Substitutions in a minibinder against cyanobacterial ClpS

The target was the ATP-dependent Clp protease adapter protein ClpS from Cyanobacteriota.

Target sequence: MSVETLEKRSVVRKPAPRYRVLLHNDDFNTMEYVVQVLIQTVAGMTQPQAVSIMMEAHTNGMALVITCAQEHAEFYCETLKNHGLSSTIEPDE

Starting binder sequence: MKKREKKLKFFKELLKMMKEYFELIKENGVSEEALEEFLEKAEELLAELLRFPSPKGWTPEEYKMLKKFMKTIVHFIEYVEDMLARIRARER

The predicted pose of the binder on its target:
Amino acid sequence: MSVETLEKRSVVRKPAPRYRVLLHNDDFNTMEYVVQVLIQTVAGMTQPQAVSIMMEAHTNGMALVITCAQEHAEFYCETLKNHGLSSTIEPDE
Amino acid sequence: MKKREKKLKFFKELLKMMKEYFELIKENGVSEEALEEFLEKAEELLAELLRFPSPKGWTPEEYKMLKKFMKTIVHFIEYVEDMLARIRARER
């Protein structure tokens, strides 16, 4: 891992208005673990909200976790991935 | 498998009891305290379902049943939270 690679992730992305953080289907982690990670990672996330997101990801292949500023979306996405979950971000529009 | 099947039957009975408890609340007096107690029990049941053993070895039917239980509980929590919010707004 080079400094250049890290700088690409942090420097190239100027603040955009909004980004969507997505959780993708996960057949490897327990339901309890997925829910715990969502609650710990996303401010204000409740247990029923996390359960709904997990079930939607399982049913539809992916679910919206939160829409927020790009820098927060990047942190949420990286944090979810660091915990072994599958996550991406995309512009909200 | 046998342990998993017993657990699912147990959850089905607990869900039935939760529905009956909600009906009793409606029949005998809806109050902020009764709804709060219901929410606490519903959240505990949801947490217990999440701790249910690994998805390894589950049949699609068993997993589908578990998801249905979780959806029902989440629906009840949301419904009761709406009721509680309305009661609190009226009393202000």

All structures and outcomes described here were computed, and none rests on an experiment.

1. The first design combined K67T and V74F in the binder's third helix. K67 had hydrogen-bonded to target H58 and T59, while V74 had rested against target P48 and V51. The pair was predicted to destabilize the complex greatly, and no reliable pose emerged. Threonine may have been too short to replace lysine, or phenylalanine too large for the valine's place. The starting binder remained the parent.

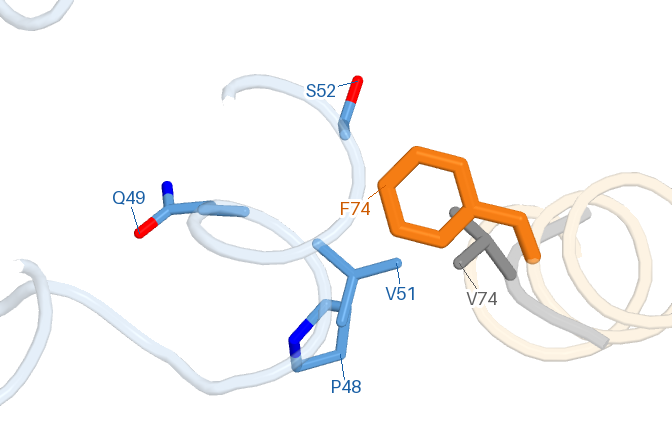
V74F near target P48, Q49, V51 and S52, with the old side chain gray, the new one orange and target residues blue. Each close-up shows one of several predicted models, with close polar atoms joined by dashes; only those that persist from model to model count as bonds in the text.

2. E43L and L46F altered the second helix, where E43 had hydrogen-bonded to target Q47 and L46 had lain against target Q47 and V51. The result was expected to be a much weaker binder and was discarded. Its placement was uncertain, but leucine cannot form side-chain hydrogen bonds, and a rigid ring at 46 may have fitted poorly.

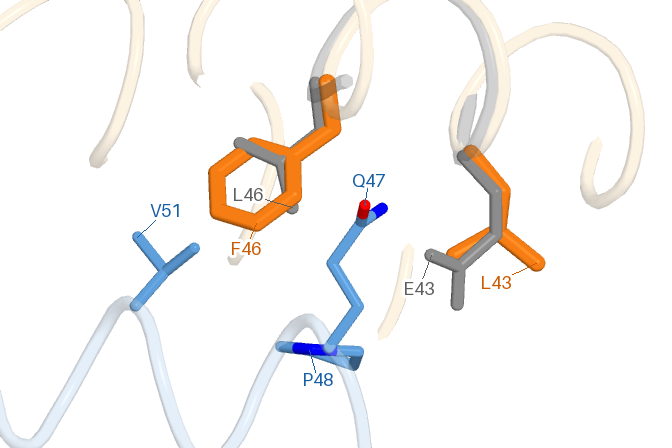
L46F and E43L near target Q47, P48 and V51, with the variant laid onto the parent's pose.

3. K7M, K67F and I77L came together. K7, in the first helix, had no lasting target contact, K67 bonded to target H58 and T59, and I77 touched target P48. These substitutions were predicted to stabilize the complex, and the design became the parent. F67 packed against target M55 and H58, L77 stayed on P48, and M7 remained out of contact. An aromatic face against methionine and histidine plausibly outweighed the lost lysine bonds, though its contribution was not isolated. Binder E43 kept only its backbone hydrogen bond to target Q47, and binder L50 no longer touched that residue.

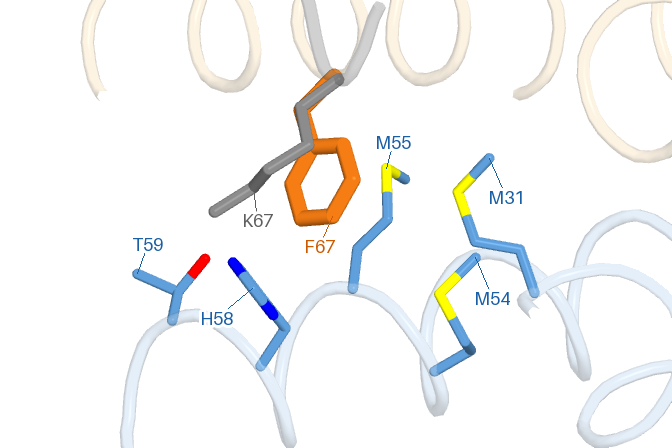
K67F among target M31, M54, M55, H58 and T59.

4. R51I replaced a binder arginine that grazed target E32, and E78R a glutamate with no persistent contact. A weaker binder than the parent was expected, so neither was kept. I51 lay against E32, R78 reached target P48 and Q49, and binder E43 and E81 gained contacts with target Q47 and T46, respectively. However, binder M70 left target V51. That loss, or the removal of a positive charge near E32, may have outweighed the additions.

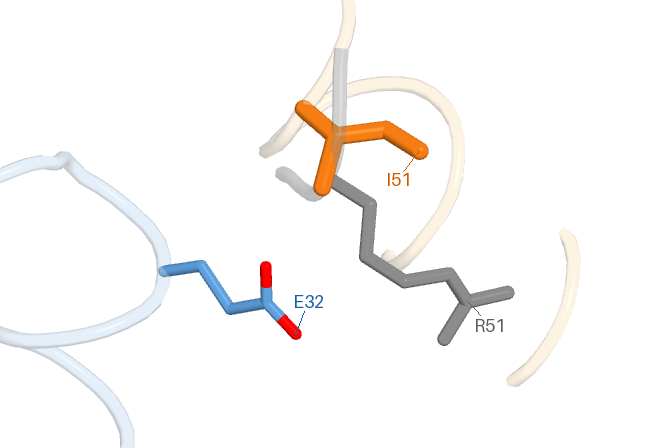
R51I beside target E32.

5. This design carried L46Y, L50I and F67Y. L46 had contacted target Q47 and V51, L50 had sat among target M31, E32, V35 and V51, and F67 had covered target M55 and H58. Together they were predicted to destabilize the complex severely, and the parent stood. No dependable pose was found. New hydroxyl groups and altered branching may have disturbed closely fitted, largely nonpolar surfaces.

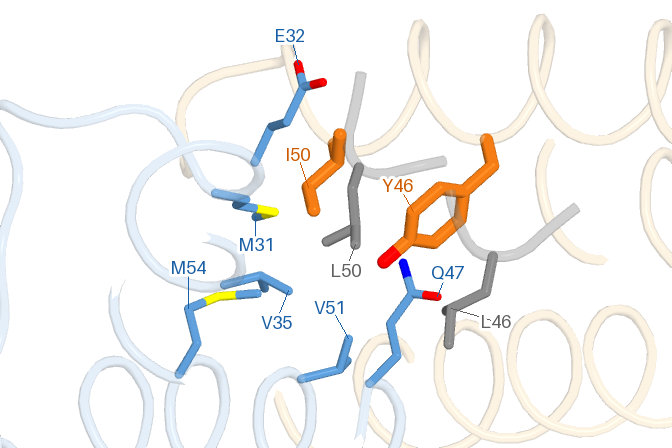
L50I and L46Y near target M31, E32, V35, Q47, V51 and M54.

6. E43A shortened the residue that made the backbone hydrogen bond with target Q47, and R51Y replaced the arginine brushing target E32. The design was expected to be a far weaker binder and was dropped. A43 preserved the bond and Y51 packed against E32, so the contacts did not explain the decline. Lost electrostatic attraction to E32 was one possibility.

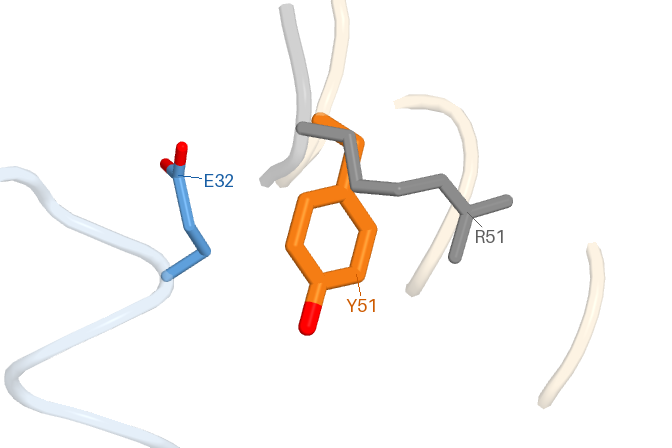
R51Y next to target E32.

7. E43D, L50A and K71F changed the binder residues that met target Q47, the patch around target M31 and V35, and target M55, respectively. The prediction was a strongly destabilized complex, and the parent was retained. The binder could not be placed with confidence. Alanine would leave much of the leucine's space empty, a plausible cause, although the other substitutions could have contributed.

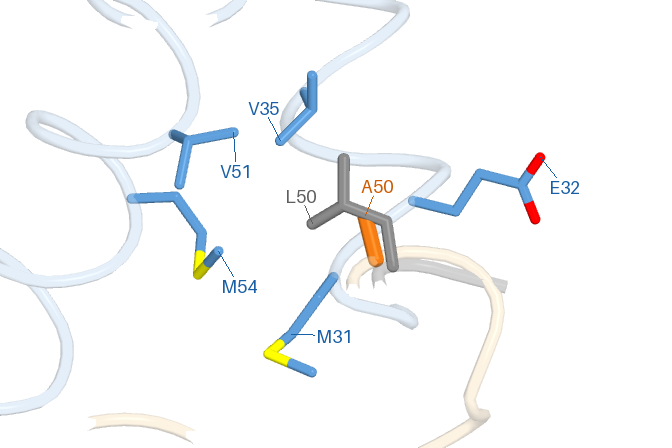
L50A facing target M31, E32, V35, V51 and M54.

8. L46I, L49I and L50I exchanged second-helix leucines for their isomer. L46 and L50 had both touched target V51, among other residues, while L49 only skimmed target M31. Expected to be a much weaker binder, the design was set aside. I46 kept target Q47, I49 still skimmed M31, and I50 kept target M31, E32 and V35, but positions 46 and 50 both lost V51, as did binder M70. Isoleucine branches closer to the backbone and favors helices less than leucine, which suggested that shape mattered as well as hydrophobicity.

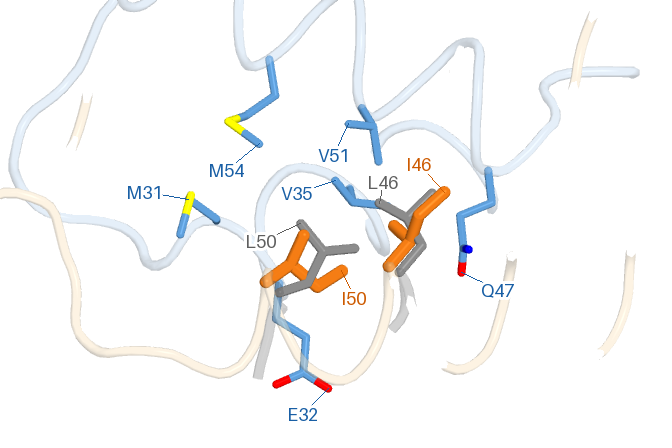
L50I and L46I near target M31, E32, V35, Q47, V51 and M54.

9. R51Y was paired with F67V, changing the binder's light contact with target E32 and its ring against target M55 and H58. This combination was predicted to destabilize the complex markedly and was not carried forward. No trustworthy pose resulted. Valine probably could not span the ring's surface, but R51Y had also been present in design 6 and could have shared the blame.

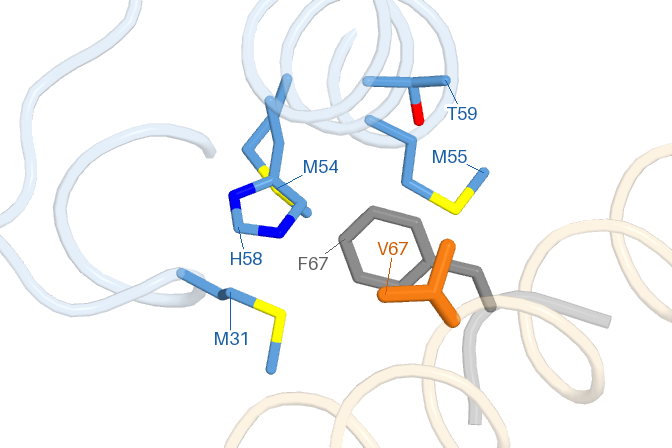
F67V near target M31, M54, M55, H58 and T59.

10. L46Q, L49I and K71E were introduced where the parent touched target Q47 and V51, grazed target M31, and leaned on target M55, respectively. A far weaker binder was expected, leaving the parent in place. The model settled on no clear arrangement. A polar amide beside V51 and a shorter, acidic side chain beside M55 may both have been poor partners for nonpolar groups.

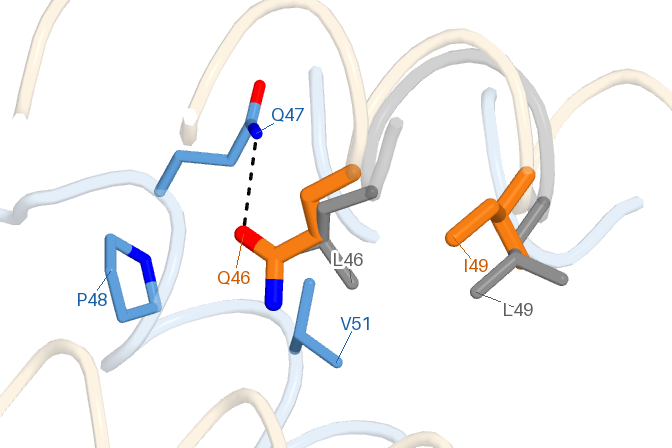
L46Q and L49I near target Q47, P48 and V51.

11. L46H and L50G replaced the leucines that shared target V51, while E78A changed a residue without a steady partner. The substitutions were predicted to destabilize the complex greatly and were abandoned. The pose was unresolved. Glycine removes the side chain and tends to loosen a helix, and histidine is more polar than leucine, so the second helix probably lost much of its nonpolar face.

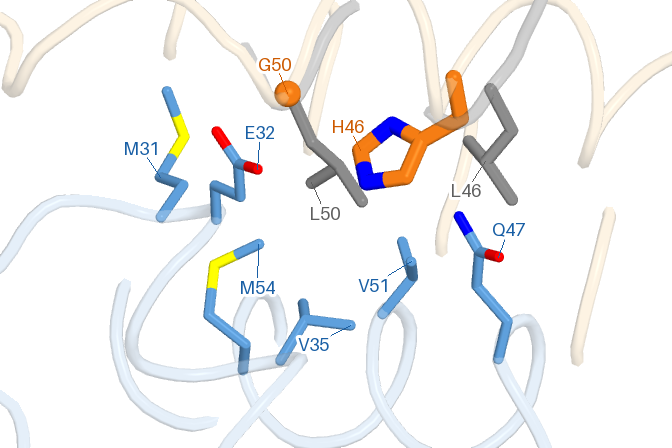
L50G and L46H near target M31, E32, V35, Q47, V51 and M54.

12. F67T, M70F and E78F all fell in the third helix. F67 had touched target M55 and H58, M70 target V51 and M55, and E78 nothing consistently. The design was expected to be a weaker binder, and the parent was kept. T67 held M55 but lost H58. F70 added target M31, F78 reached target P48, Q49 and S52, and binder E43 met P48. The extra packing apparently did not make up for the ring removed at 67, although the new rings may have had costs of their own.

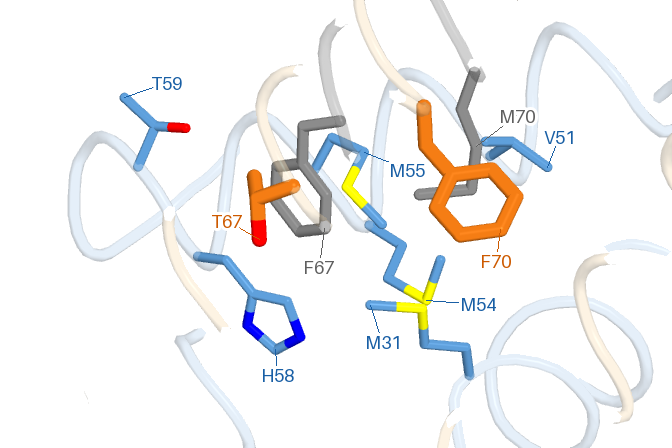
M70F and F67T among target M31, V51, M54, M55, H58 and T59.

13. Y21R, in the first helix, and E78S, in the third, changed residues that had no regular contact with the target. They were predicted to destabilize the complex and were not adopted. Neither new residue made a steady contact, so the interface offered no explanation. An effect on the binder's own fold was possible.

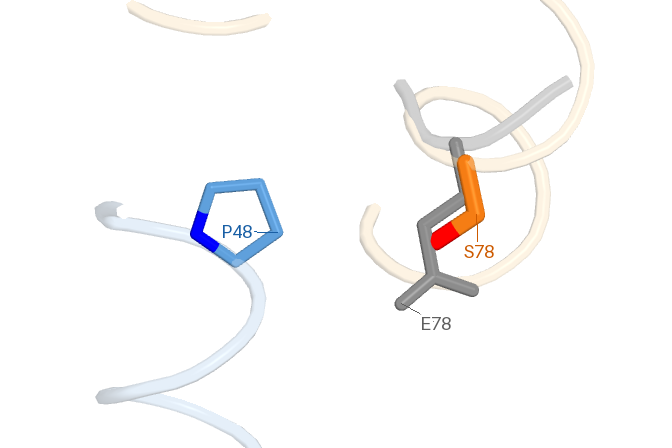
E78S near target P48.

14. F67I and K71L replaced the two third-helix residues that lay against target M55, of which F67 also met target H58. The outcome was a design expected to be a much weaker binder, and the parent was unchanged. Its position on the target was uncertain. Both replacements were hydrophobic, but they may have lacked the ring's flat face and the lysine's reach.

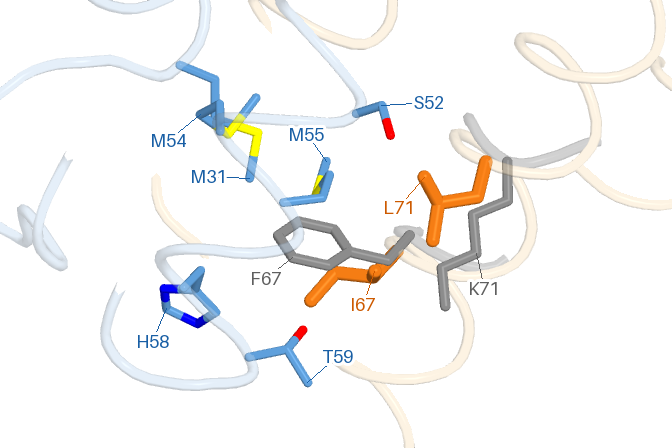
F67I and K71L near target M31, S52, M54, M55, H58 and T59.

15. L46Y and L50P altered the leucines facing target Q47, V51 and the M31 patch, and E81Q altered a residue with no stable contact. Severe destabilization of the complex was predicted, and the design was discarded. No credible pose was obtained. Proline lacks the backbone hydrogen needed for helical bonding and may have distorted the second helix where it met the target.

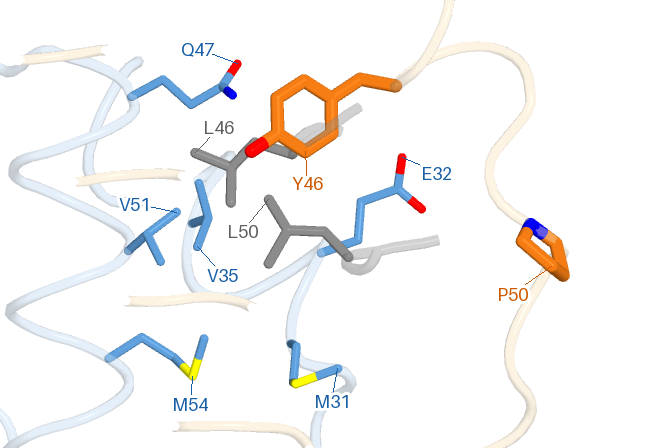
L50P and L46Y near target M31, E32, V35, Q47, V51 and M54, with the variant laid onto the parent's pose.

16. A47S changed a binder alanine that just reached target Q47, and F67L changed the ring on target M55 and H58. The design was expected to be a far weaker binder, so the parent stayed. S47 formed a hydrogen bond to Q47 and L67 retained both partners, leaving no obvious cause in the contacts. Leucine may have matched that surface less well, or serine may have weakened the helix.

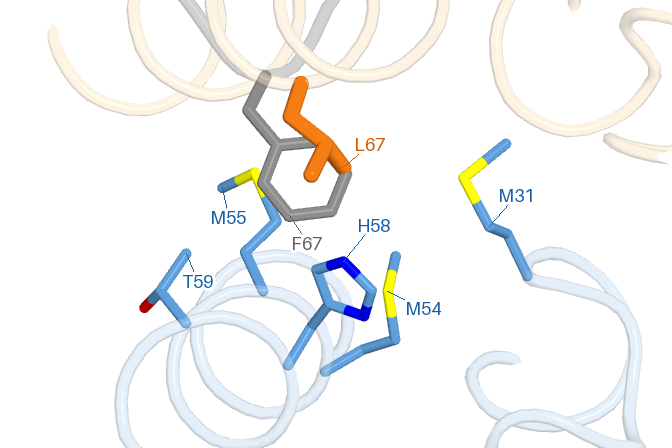
F67L among target M31, M54, M55, H58 and T59.

17. Y63E and E81I lay toward opposite ends of the third helix. Neither old residue had a steady contact in the parent, although Y63 had touched target H58 in the starting design. The pair was predicted to stabilize the complex and gave the new parent. E63 packed against H58 and hydrogen-bonded to it, I81 grazed target P48, and binder E78 also settled on P48. A carboxylate suits a histidine donor and isoleucine suits proline's nonpolar ring, so either could have helped.

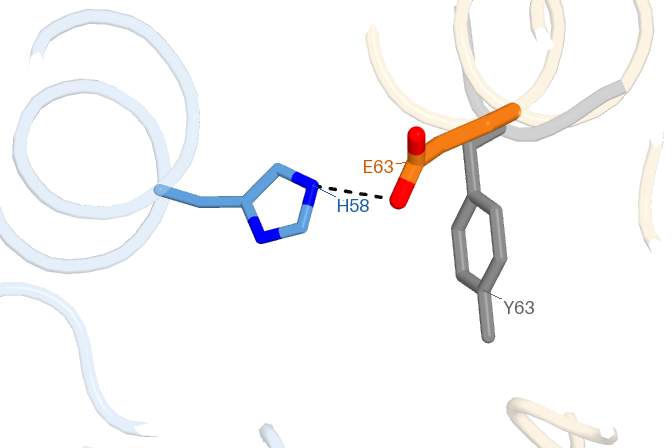
Y63E beside target H58.

18. R51W, S54Q and I81L came next. In the current parent, binder R51 formed a salt bridge with target E32, loop residue S54 had no lasting contact, and I81 lightly touched target P48. A much weaker binder was expected, and the substitutions were rejected. W51 packed on E32, Q54 lay against target M31 and bonded to its backbone, and binder F67 also reached M31. L81 still grazed P48, but binder E78 lost it. The missing salt bridge was a likely cost, consistent with the other designs that replaced R51.

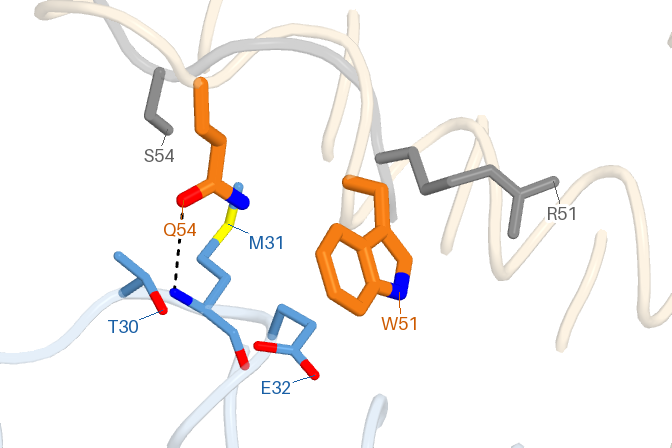
S54Q and R51W near target T30, M31 and E32, with the parent laid onto the variant's pose.

19. A34V and L46M modified the second helix, where A34 had no steady target contact and L46 lay against target Q47 and V51. They were predicted to stabilize the complex and were retained. V34 stayed out of contact, while M46 kept both partners. Elsewhere in the binder, E43 regained its backbone hydrogen bond to Q47, M70 reached target M31, and I81 packed on target P48. Flexible, unbranched methionine may have let the helices seat more closely where bulkier, more polar or β-branched residues had not, though a contribution from V34 could not be excluded.

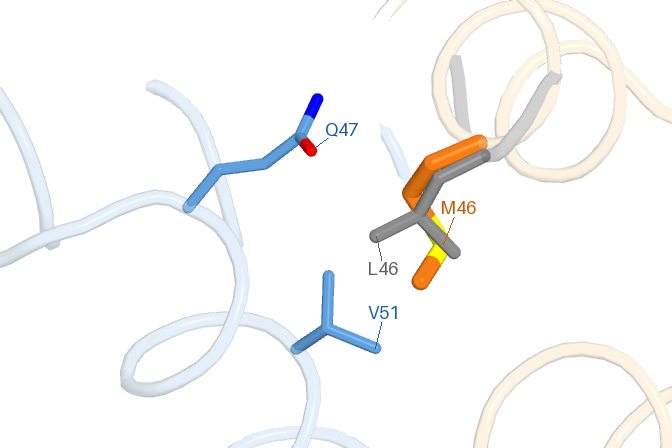
L46M beside target Q47 and V51.

Design 19 was the best overall and was expected to be a much stronger binder than the starting design, with a confidently modelled interface. It carried K7M, A34V, L46M, Y63E, K67F, I77L and E81I.

Final binder sequence: MKKREKMLKFFKELLKMMKEYFELIKENGVSEEVLEEFLEKAEELMAELLRFPSPKGWTPEEEKMLFKFMKTIVHFLEYVIDMLARIRARER

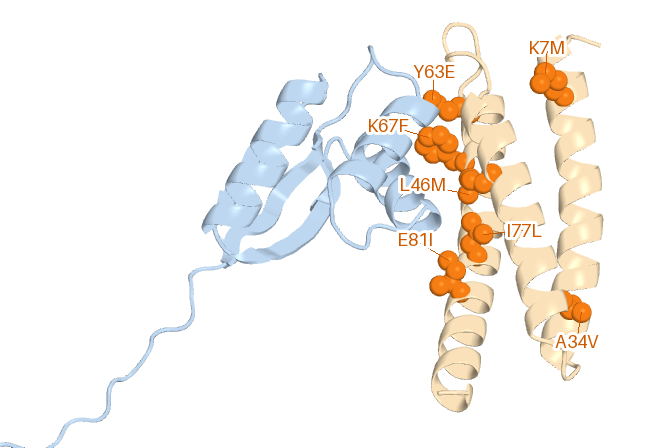
The final complex, with the target pale blue, the binder pale orange and side chains that differ from the start as orange spheres.

The predictions favored two binder helices covering the target's largely nonpolar helical surface. On the second helix, they favored methionine at 46 against target Q47 and V51, and leucine at 50 among target M31, E32, V35 and V51. On the third, they favored phenylalanine at 67 against target M55 and H58, supported by L66 on target M31, M70 across target M31, V51 and M55, and the long side chain of K71 on M55. Binder V74, L77, E78 and I81 surrounded target P48. The favored polar contacts paired binder R51 with target E32, binder E63 with target H58, and binder E43, through a backbone hydrogen bond, with target Q47.

The predictions disfavored designs with aromatic, polar or β-branched residues at 46, isoleucine, small residues or proline at 50, or any tested replacement of R51, F67 or K71. Because substitutions always came in groups, these preferences remained inferences. Added contacts alone did not ensure a better predicted complex, and the favored designs preserved the packing around target V51 and M55 while extending the interface at its edges.